Engineer: The target is a bacterial DUF2188 domain-containing protein, possibly just one domain: MPWNKNDYPDAMKNLNKEVKEKAIEIANSLVEDGYEEGRAIPIAIDEAEKIGNTKNDEIYQLINQNDQWAIKKEGAERASKTFETKEEALKYGDELLAKKQIQLKVYKKDGALERTKKYSEK

The starting binder is a nanobody, numbered sequentially rather than by an antibody scheme: EVQLVESGGGLVQAGGFLRLSCELRGSTLDDDAMAWFRQAPGKEREFVAGMRRRPHYGEFVKGRFTISRDNAKSTVYLQMSSLKPEDTAIYFCARSVHYLDPRTEENYDYWGRGTQVTVSS

The two are predicted to dock like this:
């Protein structure tokens, strides 16, 4: 892990805190994956800014299928994960929403939309 | 429609080997992270191997498995050797469209249906 919040590339100095922290995470991952630092840094900045510019663009669904609760990305064939209870699925969905900055459409057991949760920086 | 199709699972005796394949349909691999996870009955799904450029392996692999990819065929492979009964599980292929840690389950956006691997003693 070459970088952290106290020791990061100069190219990241003017990024806001949220974008900078994400860029550091991505840059470290790319270096571990064999990218040269000079390539990893600009990729990480672009990706972190892209995530920030596309907040709430990705939609995941929390649905009941086959008497289980599933988290599924809209447009995917398969659920990402299934759970026995809605409470478990909501916990996972809330973590996913925070990490990927996405929307979570929560459905009732009968298939009706209950609510849509959106990423908020607070 | 993006689809991941696993193949190559089956029944094998301990000490044996298998090669799993996962074909990505409806898109191209590019620089995407691809991974294998496994789930044994009654257990949580766990990371087996993943890569974008450099392979990463779960601790339990201990050199027995090799992940590789062929971008021209939009396919990722898991070469499994020295198989043990503990390796019995459903093996899932997963794909992430984000530049995030390839070892973390939550970073994967697309998942296959899985292929069963059964290792008998």
């Amino acid at each position: 892990m070459p970088w952290n919040k106290n020791d990061y590339p100069d190219a990241m100095k003017n990024l806001n805190k949220e974008v900078k922290e994400k860029a550091i995470e991505i840059a470290n991952s790319l270096v571990e994956d064999g990218y040269e630092e000079g390539r990893a840094i600009p990729i990480a900045i672009d990706e972190a800014e892209k995530i920030g510019n596309t907040k709430n663009d990705e939609i995941y669904q929390l649905i009941n299928q086959n008497d289980q609760w599933a988290i599924k990305k809209e447009g995917a064939e398969r659920a990402s994960k299934t759970f026995e209870t809605k409470e478990e699925a909501l916990k996972y969905g809330d973590e996913l929403l925070a990490k990927k900055q996405i929307q979570l459409k929560v459905y009732k057991k009968d298939g009706a939309l209950e609510r849509t949760k959106k990423y908020s920086e607070k | 429609e993006v689809q991941l199709v696993e193949s190559g699972g089956g029944l094998v005796q301990a000490g044996g080997f298998l090669r799993l394949s996962c074909e990505l349909r409806g898109s191209t691999l590019d620089d995407d992270a691809m991974a294998w996870f496994r789930q044994a009955p009654g257990k949580e799904r766990e990371f087996v191997a993943g890569m974008r450029r450099r392979p990463h392996y779960g601790e339990f692999v201990k050199g027995r498995f090799t992940i590789s990819r062929d971008n021209a065929k939009s396919t990722v492979y898991l070469q499994m050797s020295s198989l043990k009964p503990e390796d019995t599980a459903i093996y899932f292929c997963a794909r992430s469209v984000h530049y995030l840690d390839p070892r973390t389950e939550e970073n994967y956006d697309y998942w296959g249906r899985g292929t069963q691997v059964t290792v008998s003693s």

How does it sit?

Analyst: All structures and outcomes here are computed, not measured. The binder's CDR2 lies against target Glu32, Asp33 and Tyr35. CDR3 reaches from the target's helices, at Leu30, Ile43, Glu47 and Tyr92, to its strand residues Tyr60 and Lys73. The framework meets target Glu77, Arg78, Ser80 and Lys81.

Engineer: The first step puts serine in place of His98, glycine in place of Asp101 and threonine in place of Pro102, all in CDR3. How does it stack up against the start?

Analyst: Behind it in predicted binding, with no reliable pose. His98 hydrogen-bonds to target Glu58, while the other two only graze target Ser29. No single substitution can be blamed.

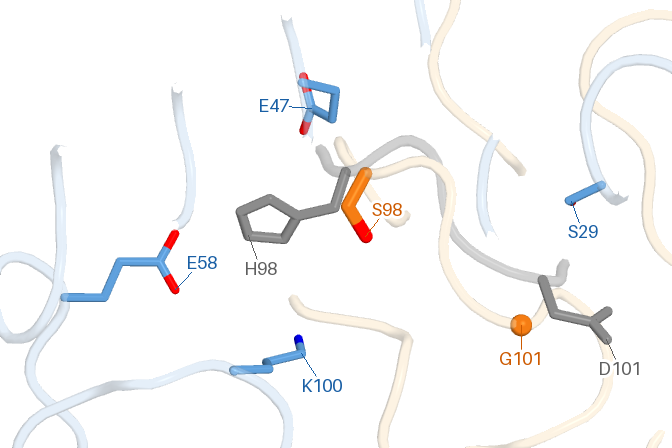
Ser98 and Gly101 overlaid on the earlier pose near target Ser29 and Glu58, with old side chains gray, new ones orange and target residues blue. Only one of the repeated predictions is pictured each time, with dashes for its possible hydrogen bonds; the description keeps to bonds found in a majority of the models.

Engineer: With tyrosine in place of His98, glutamine in place of Tyr99 and phenylalanine in place of Tyr110, is binding tighter or looser?

Analyst: Predicted looser, and the placement is uncertain. Tyr99 rests on target Leu30, Ile43 and Glu47, and Tyr110 on target Lys73 and Ala76. Disturbing either patch, or the His98 bond, could be responsible.

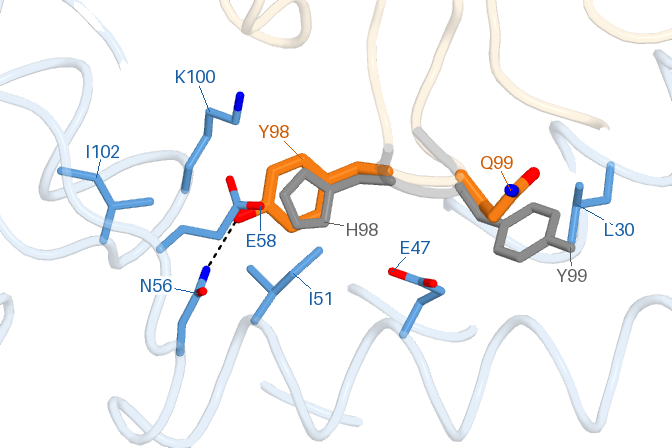
Tyr98 and Gln99 near target Leu30, Glu47 and Glu58.

Engineer: Is threonine in place of Arg52, with glutamine in place of Glu105 and arginine in place of Tyr110, a downgrade?

Analyst: Yes, a predicted downgrade, without a dependable pose. Neutral replacements cannot keep the salt bridges from Arg52 to target Asp33 and Glu105 to target Lys81, though their share of the loss is unknown.

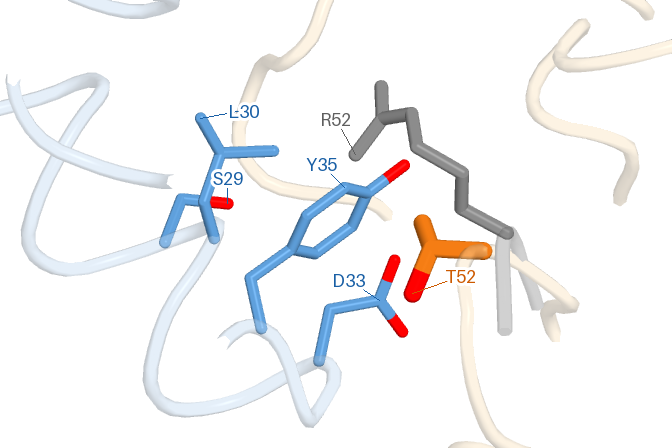
Thr52 overlaid on the earlier pose near target Asp33 and Tyr35.

Engineer: How does lysine in place of Arg54, with aspartate in place of Glu106 and isoleucine in place of Tyr110, compare?

Analyst: It is predicted to trail, with no settled arrangement. Arg54 bonds to target Glu32 and Asp33, and Glu106 touches target Tyr92. The charges are preserved, so shape or hydrogen bonding may matter.

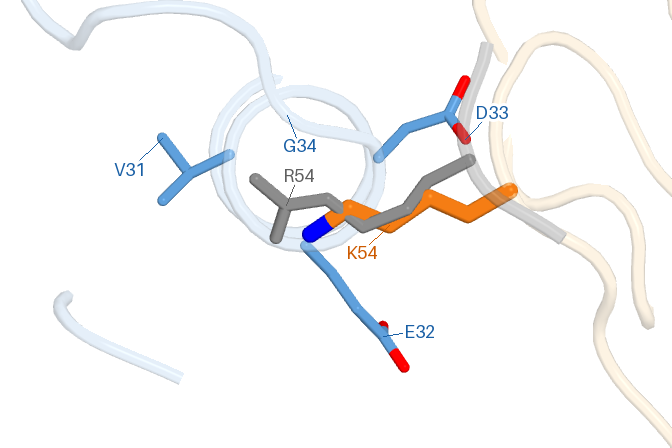
Lys54 near target Glu32 and Asp33.

Engineer: Does threonine in place of His98, alone, tighten or loosen binding?

Analyst: Neither; it is expected to bind about as well. The bond to target Glu58 goes, and threonine merely brushes target Glu47. Binder Tyr99 gains a backbone bond to Glu47, and Asp109 takes up a salt bridge to target Lys73 as Tyr110 leaves it. Histidine seems dispensable, and the start remains the current lead.

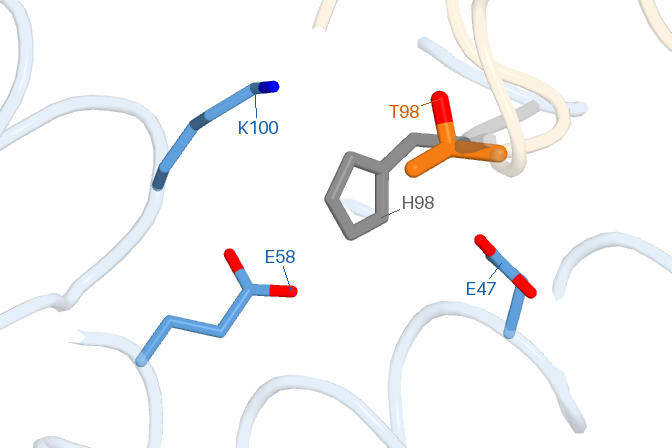
Thr98 near target Glu47 and Glu58.

Engineer: Is tryptophan in place of Tyr99 a downgrade?

Analyst: No, a predicted upgrade, and it becomes the current lead. The larger ring keeps target Leu30, Ile43 and Glu47 and also reaches Tyr35, plausibly covering more nonpolar surface. Binder Asp31 also gains a salt bridge to target Arg39.

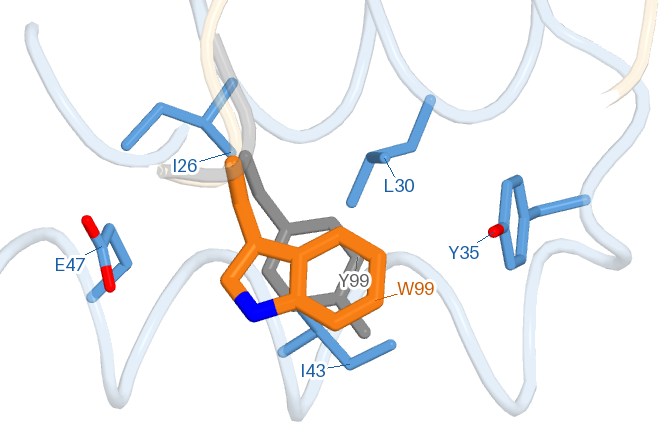
Trp99 near target Leu30, Tyr35, Ile43 and Glu47.

Engineer: How does leucine in place of both His56 and Glu106, with asparagine in place of His98, stack up?

Analyst: Ahead in the predictions, so all three carry forward. In CDR2, Leu56 stays against target Glu32 but lacks the histidine's bond to Asp33. Asn98 gives up bonds to target Glu47 and Glu58. Leu106 lies against target Tyr92, Glu95, Leu96 and Lys99, sacrificing a salt bridge to that lysine but removing a negative charge beside Glu95. This step cannot apportion the credit.

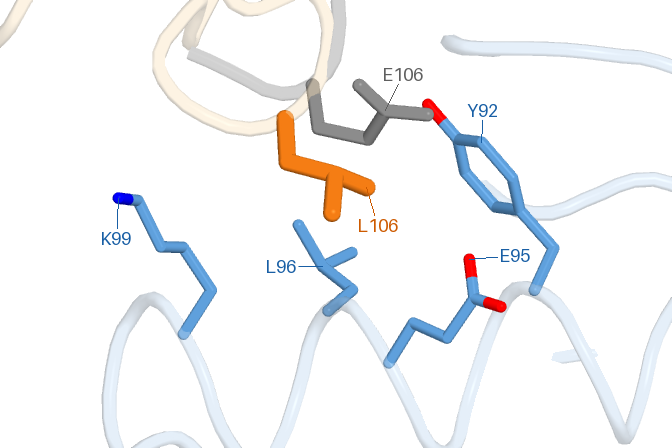
Leu106 near target Tyr92, Glu95, Leu96 and Lys99.

Engineer: Is binding tighter or looser with arginine in place of Leu100?

Analyst: Much looser, by prediction, and no convincing pose emerges. Leucine nestles against target Glu25 and Ile26. A long, charged side chain probably fits poorly there, despite the nearby glutamate.

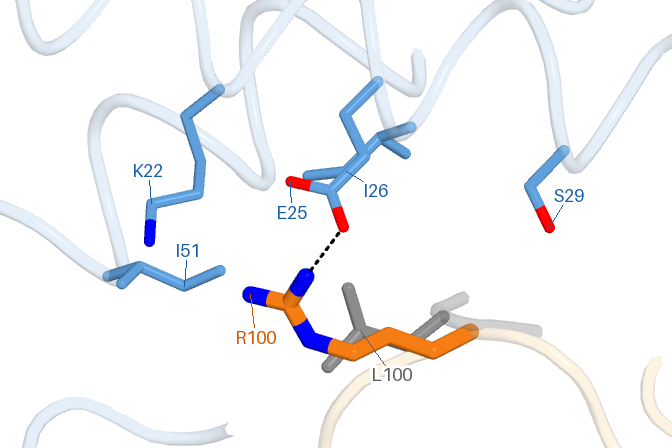
Arg100 near target Glu25 and Ile26.

Engineer: Should leucine in place of Asp101 count as a downgrade?

Analyst: Yes, a large predicted one, leaving the pose unresolved. Asp101 touches target Glu25 and bonds to it through its backbone. Removing a negative charge near target Glu32 looks helpful, so the contacts don't explain this.

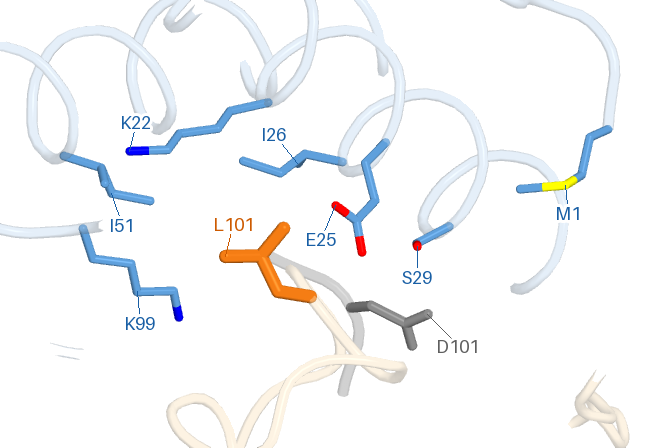
Leu101 near target Glu25 and Ser29.

Engineer: Where does lysine in place of Asn107 stand?

Analyst: Far behind in modelled binding, with no trustworthy placement. Asn107 hydrogen-bonds to target Glu25 and, through its backbone, to target Lys100. A longer, positive side chain may clash with nearby target lysines.

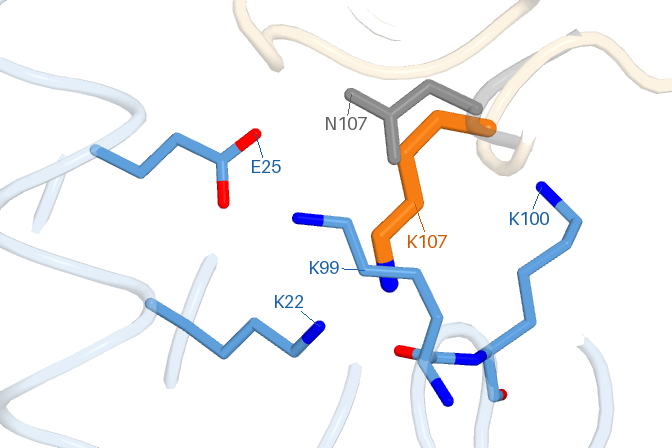
Lys107 overlaid on the earlier pose near target Lys22, Glu25 and Lys100.

Engineer: Does glutamate in place of Arg103 bind more tightly or more loosely?

Analyst: Far more loosely, the predictions say, and no firm pose appears. Arg103 forms a salt bridge with target Glu32, and reversing the charge likely turns attraction into repulsion.

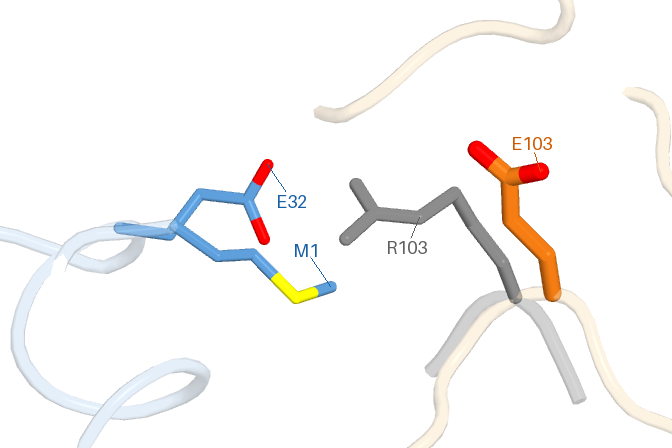
Glu103 overlaid on the earlier pose near target Glu32.

Engineer: Is asparagine in place of Asp101 a downgrade?

Analyst: Yes, a steep predicted one, with the pose again in doubt. Asparagine has nearly the same shape and could still offer target Glu25 its backbone. Since leucine also fares badly, the carboxylate itself may matter, perhaps by shaping CDR3.

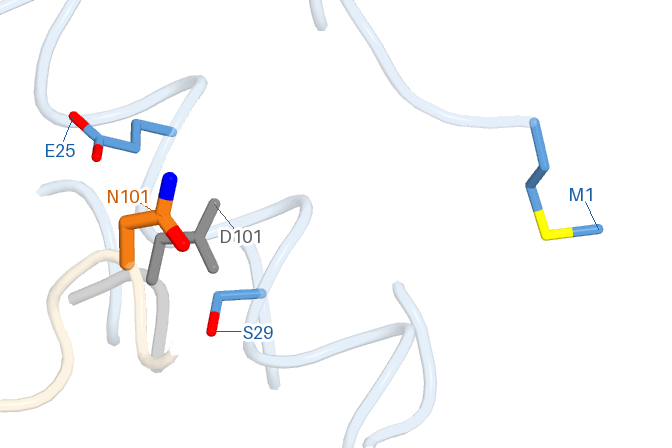
Asn101 near target Glu25 and Ser29.

Engineer: How does lysine in place of Trp99 compare with the current lead?

Analyst: Ahead in predicted binding, and it takes over. The lysine keeps target Ile43 and Glu47 but loses Leu30 and a backbone bond to Ser29, while binder Leu100 gains target Ile51. Its positive charge may suit Glu47, though no salt bridge appears. Bulk alone evidently does not govern this position.

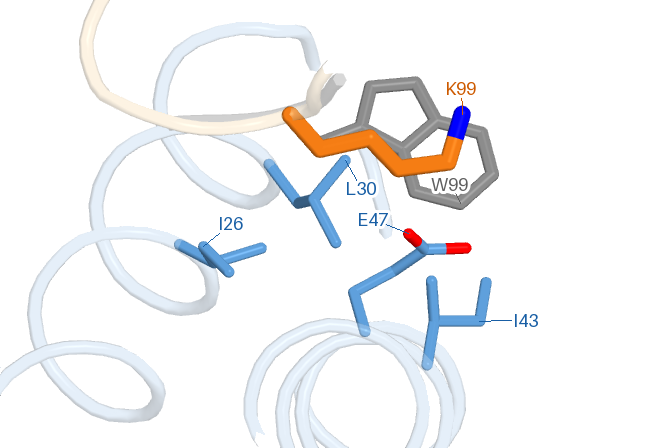
Lys99 of the binder near target Ile43 and Glu47.

Engineer: Is binding tighter or looser with histidine in place of Leu100?

Analyst: Predicted far looser, with no credible pose. Leucine now sits among target Lys22, Glu25, Ile26 and Ile51. Together with the arginine result, this suggests those isoleucines want a nonpolar partner.

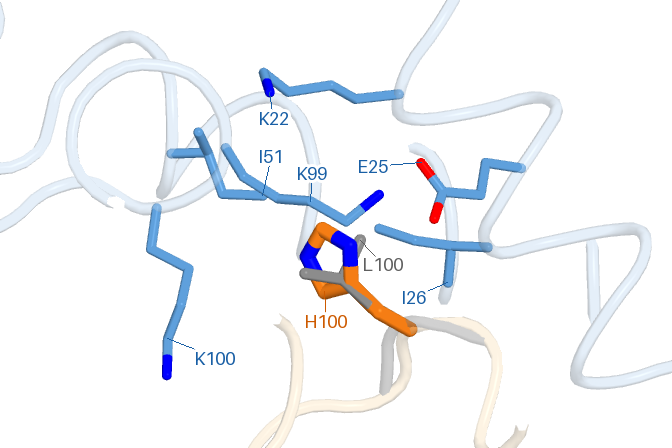
His100 near target Lys22, Glu25, Ile26 and Ile51.

Engineer: Would leucine in place of Tyr110 be a downgrade?

Analyst: Yes, a major one in the predictions. Tyrosine lies on target Lys73 and Ala76, whereas leucine holds no lasting contact, and framework Gln3 loses target Glu77. Tyrosine's reach probably secures this edge. The earlier replacements here agree, though none came alone.

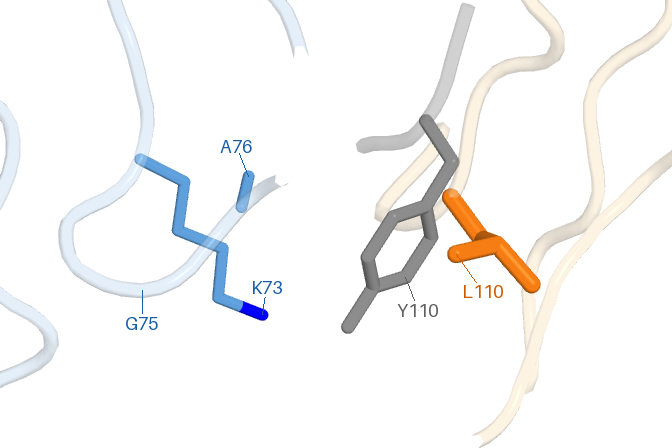
Leu110 near target Lys73 and Ala76.

Engineer: How does glutamate in place of Leu106, restoring the starting residue, stack up?

Analyst: Far behind in computed binding. Glutamate keeps target Tyr92, but loses the packing on Glu95 and Leu96 and brings like charge beside Glu95. This isolates the leucine's value and suggests it contributes to the earlier combined gain.

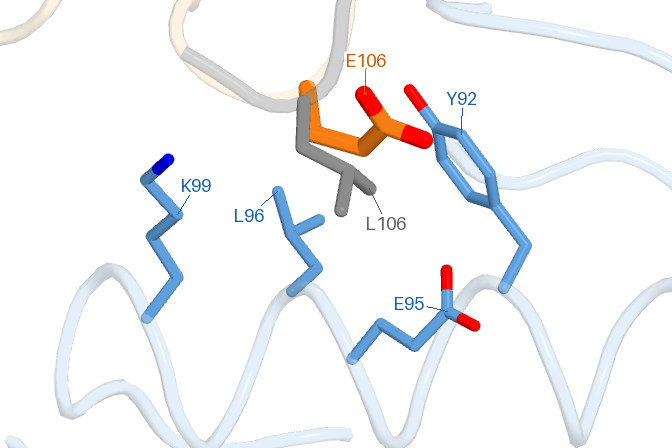
Glu106 near target Tyr92, Glu95 and Leu96.

Engineer: Which design is best overall?

Analyst: The one carrying Leu56, Asn98, Lys99 and Leu106. It has a confidently modelled interface and is predicted to bind far better than the start.

Its sequence is: EVQLVESGGGLVQAGGFLRLSCELRGSTLDDDAMAWFRQAPGKEREFVAGMRRRPLYGEFVKGRFTISRDNAKSTVYLQMSSLKPEDTAIYFCARSVNKLDPRTELNYDYWGRGTQVTVSS

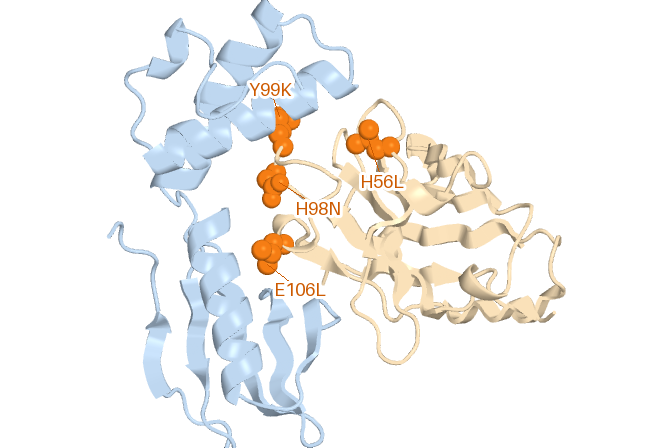
The final complex, target pale blue and binder pale orange, with side chains that differ from the start as orange spheres.

Engineer: What does this target want from a binder?

Analyst: The predictions favor nonpolar anchors in CDR3: Leu100 against target Ile26 and Ile51, and Leu106 against target Tyr92 and Leu96. They favor Tyr110 over target Lys73 and Ala76, Arg103 opposite target Glu32, and Asp101 and Asn107 beside target Glu25. At binder position 99, facing target Ile43 and Glu47, lysine does best, though tryptophan also beats tyrosine. Position 98 appears more forgiving. The CDR2 arginines around target Asp33 persist, but none is tested alone.

The predictions argue against polar or charged side chains at binder position 100, acids at 103 or 106, lysine at 107, leucine at 110, and neutralizing Asp101.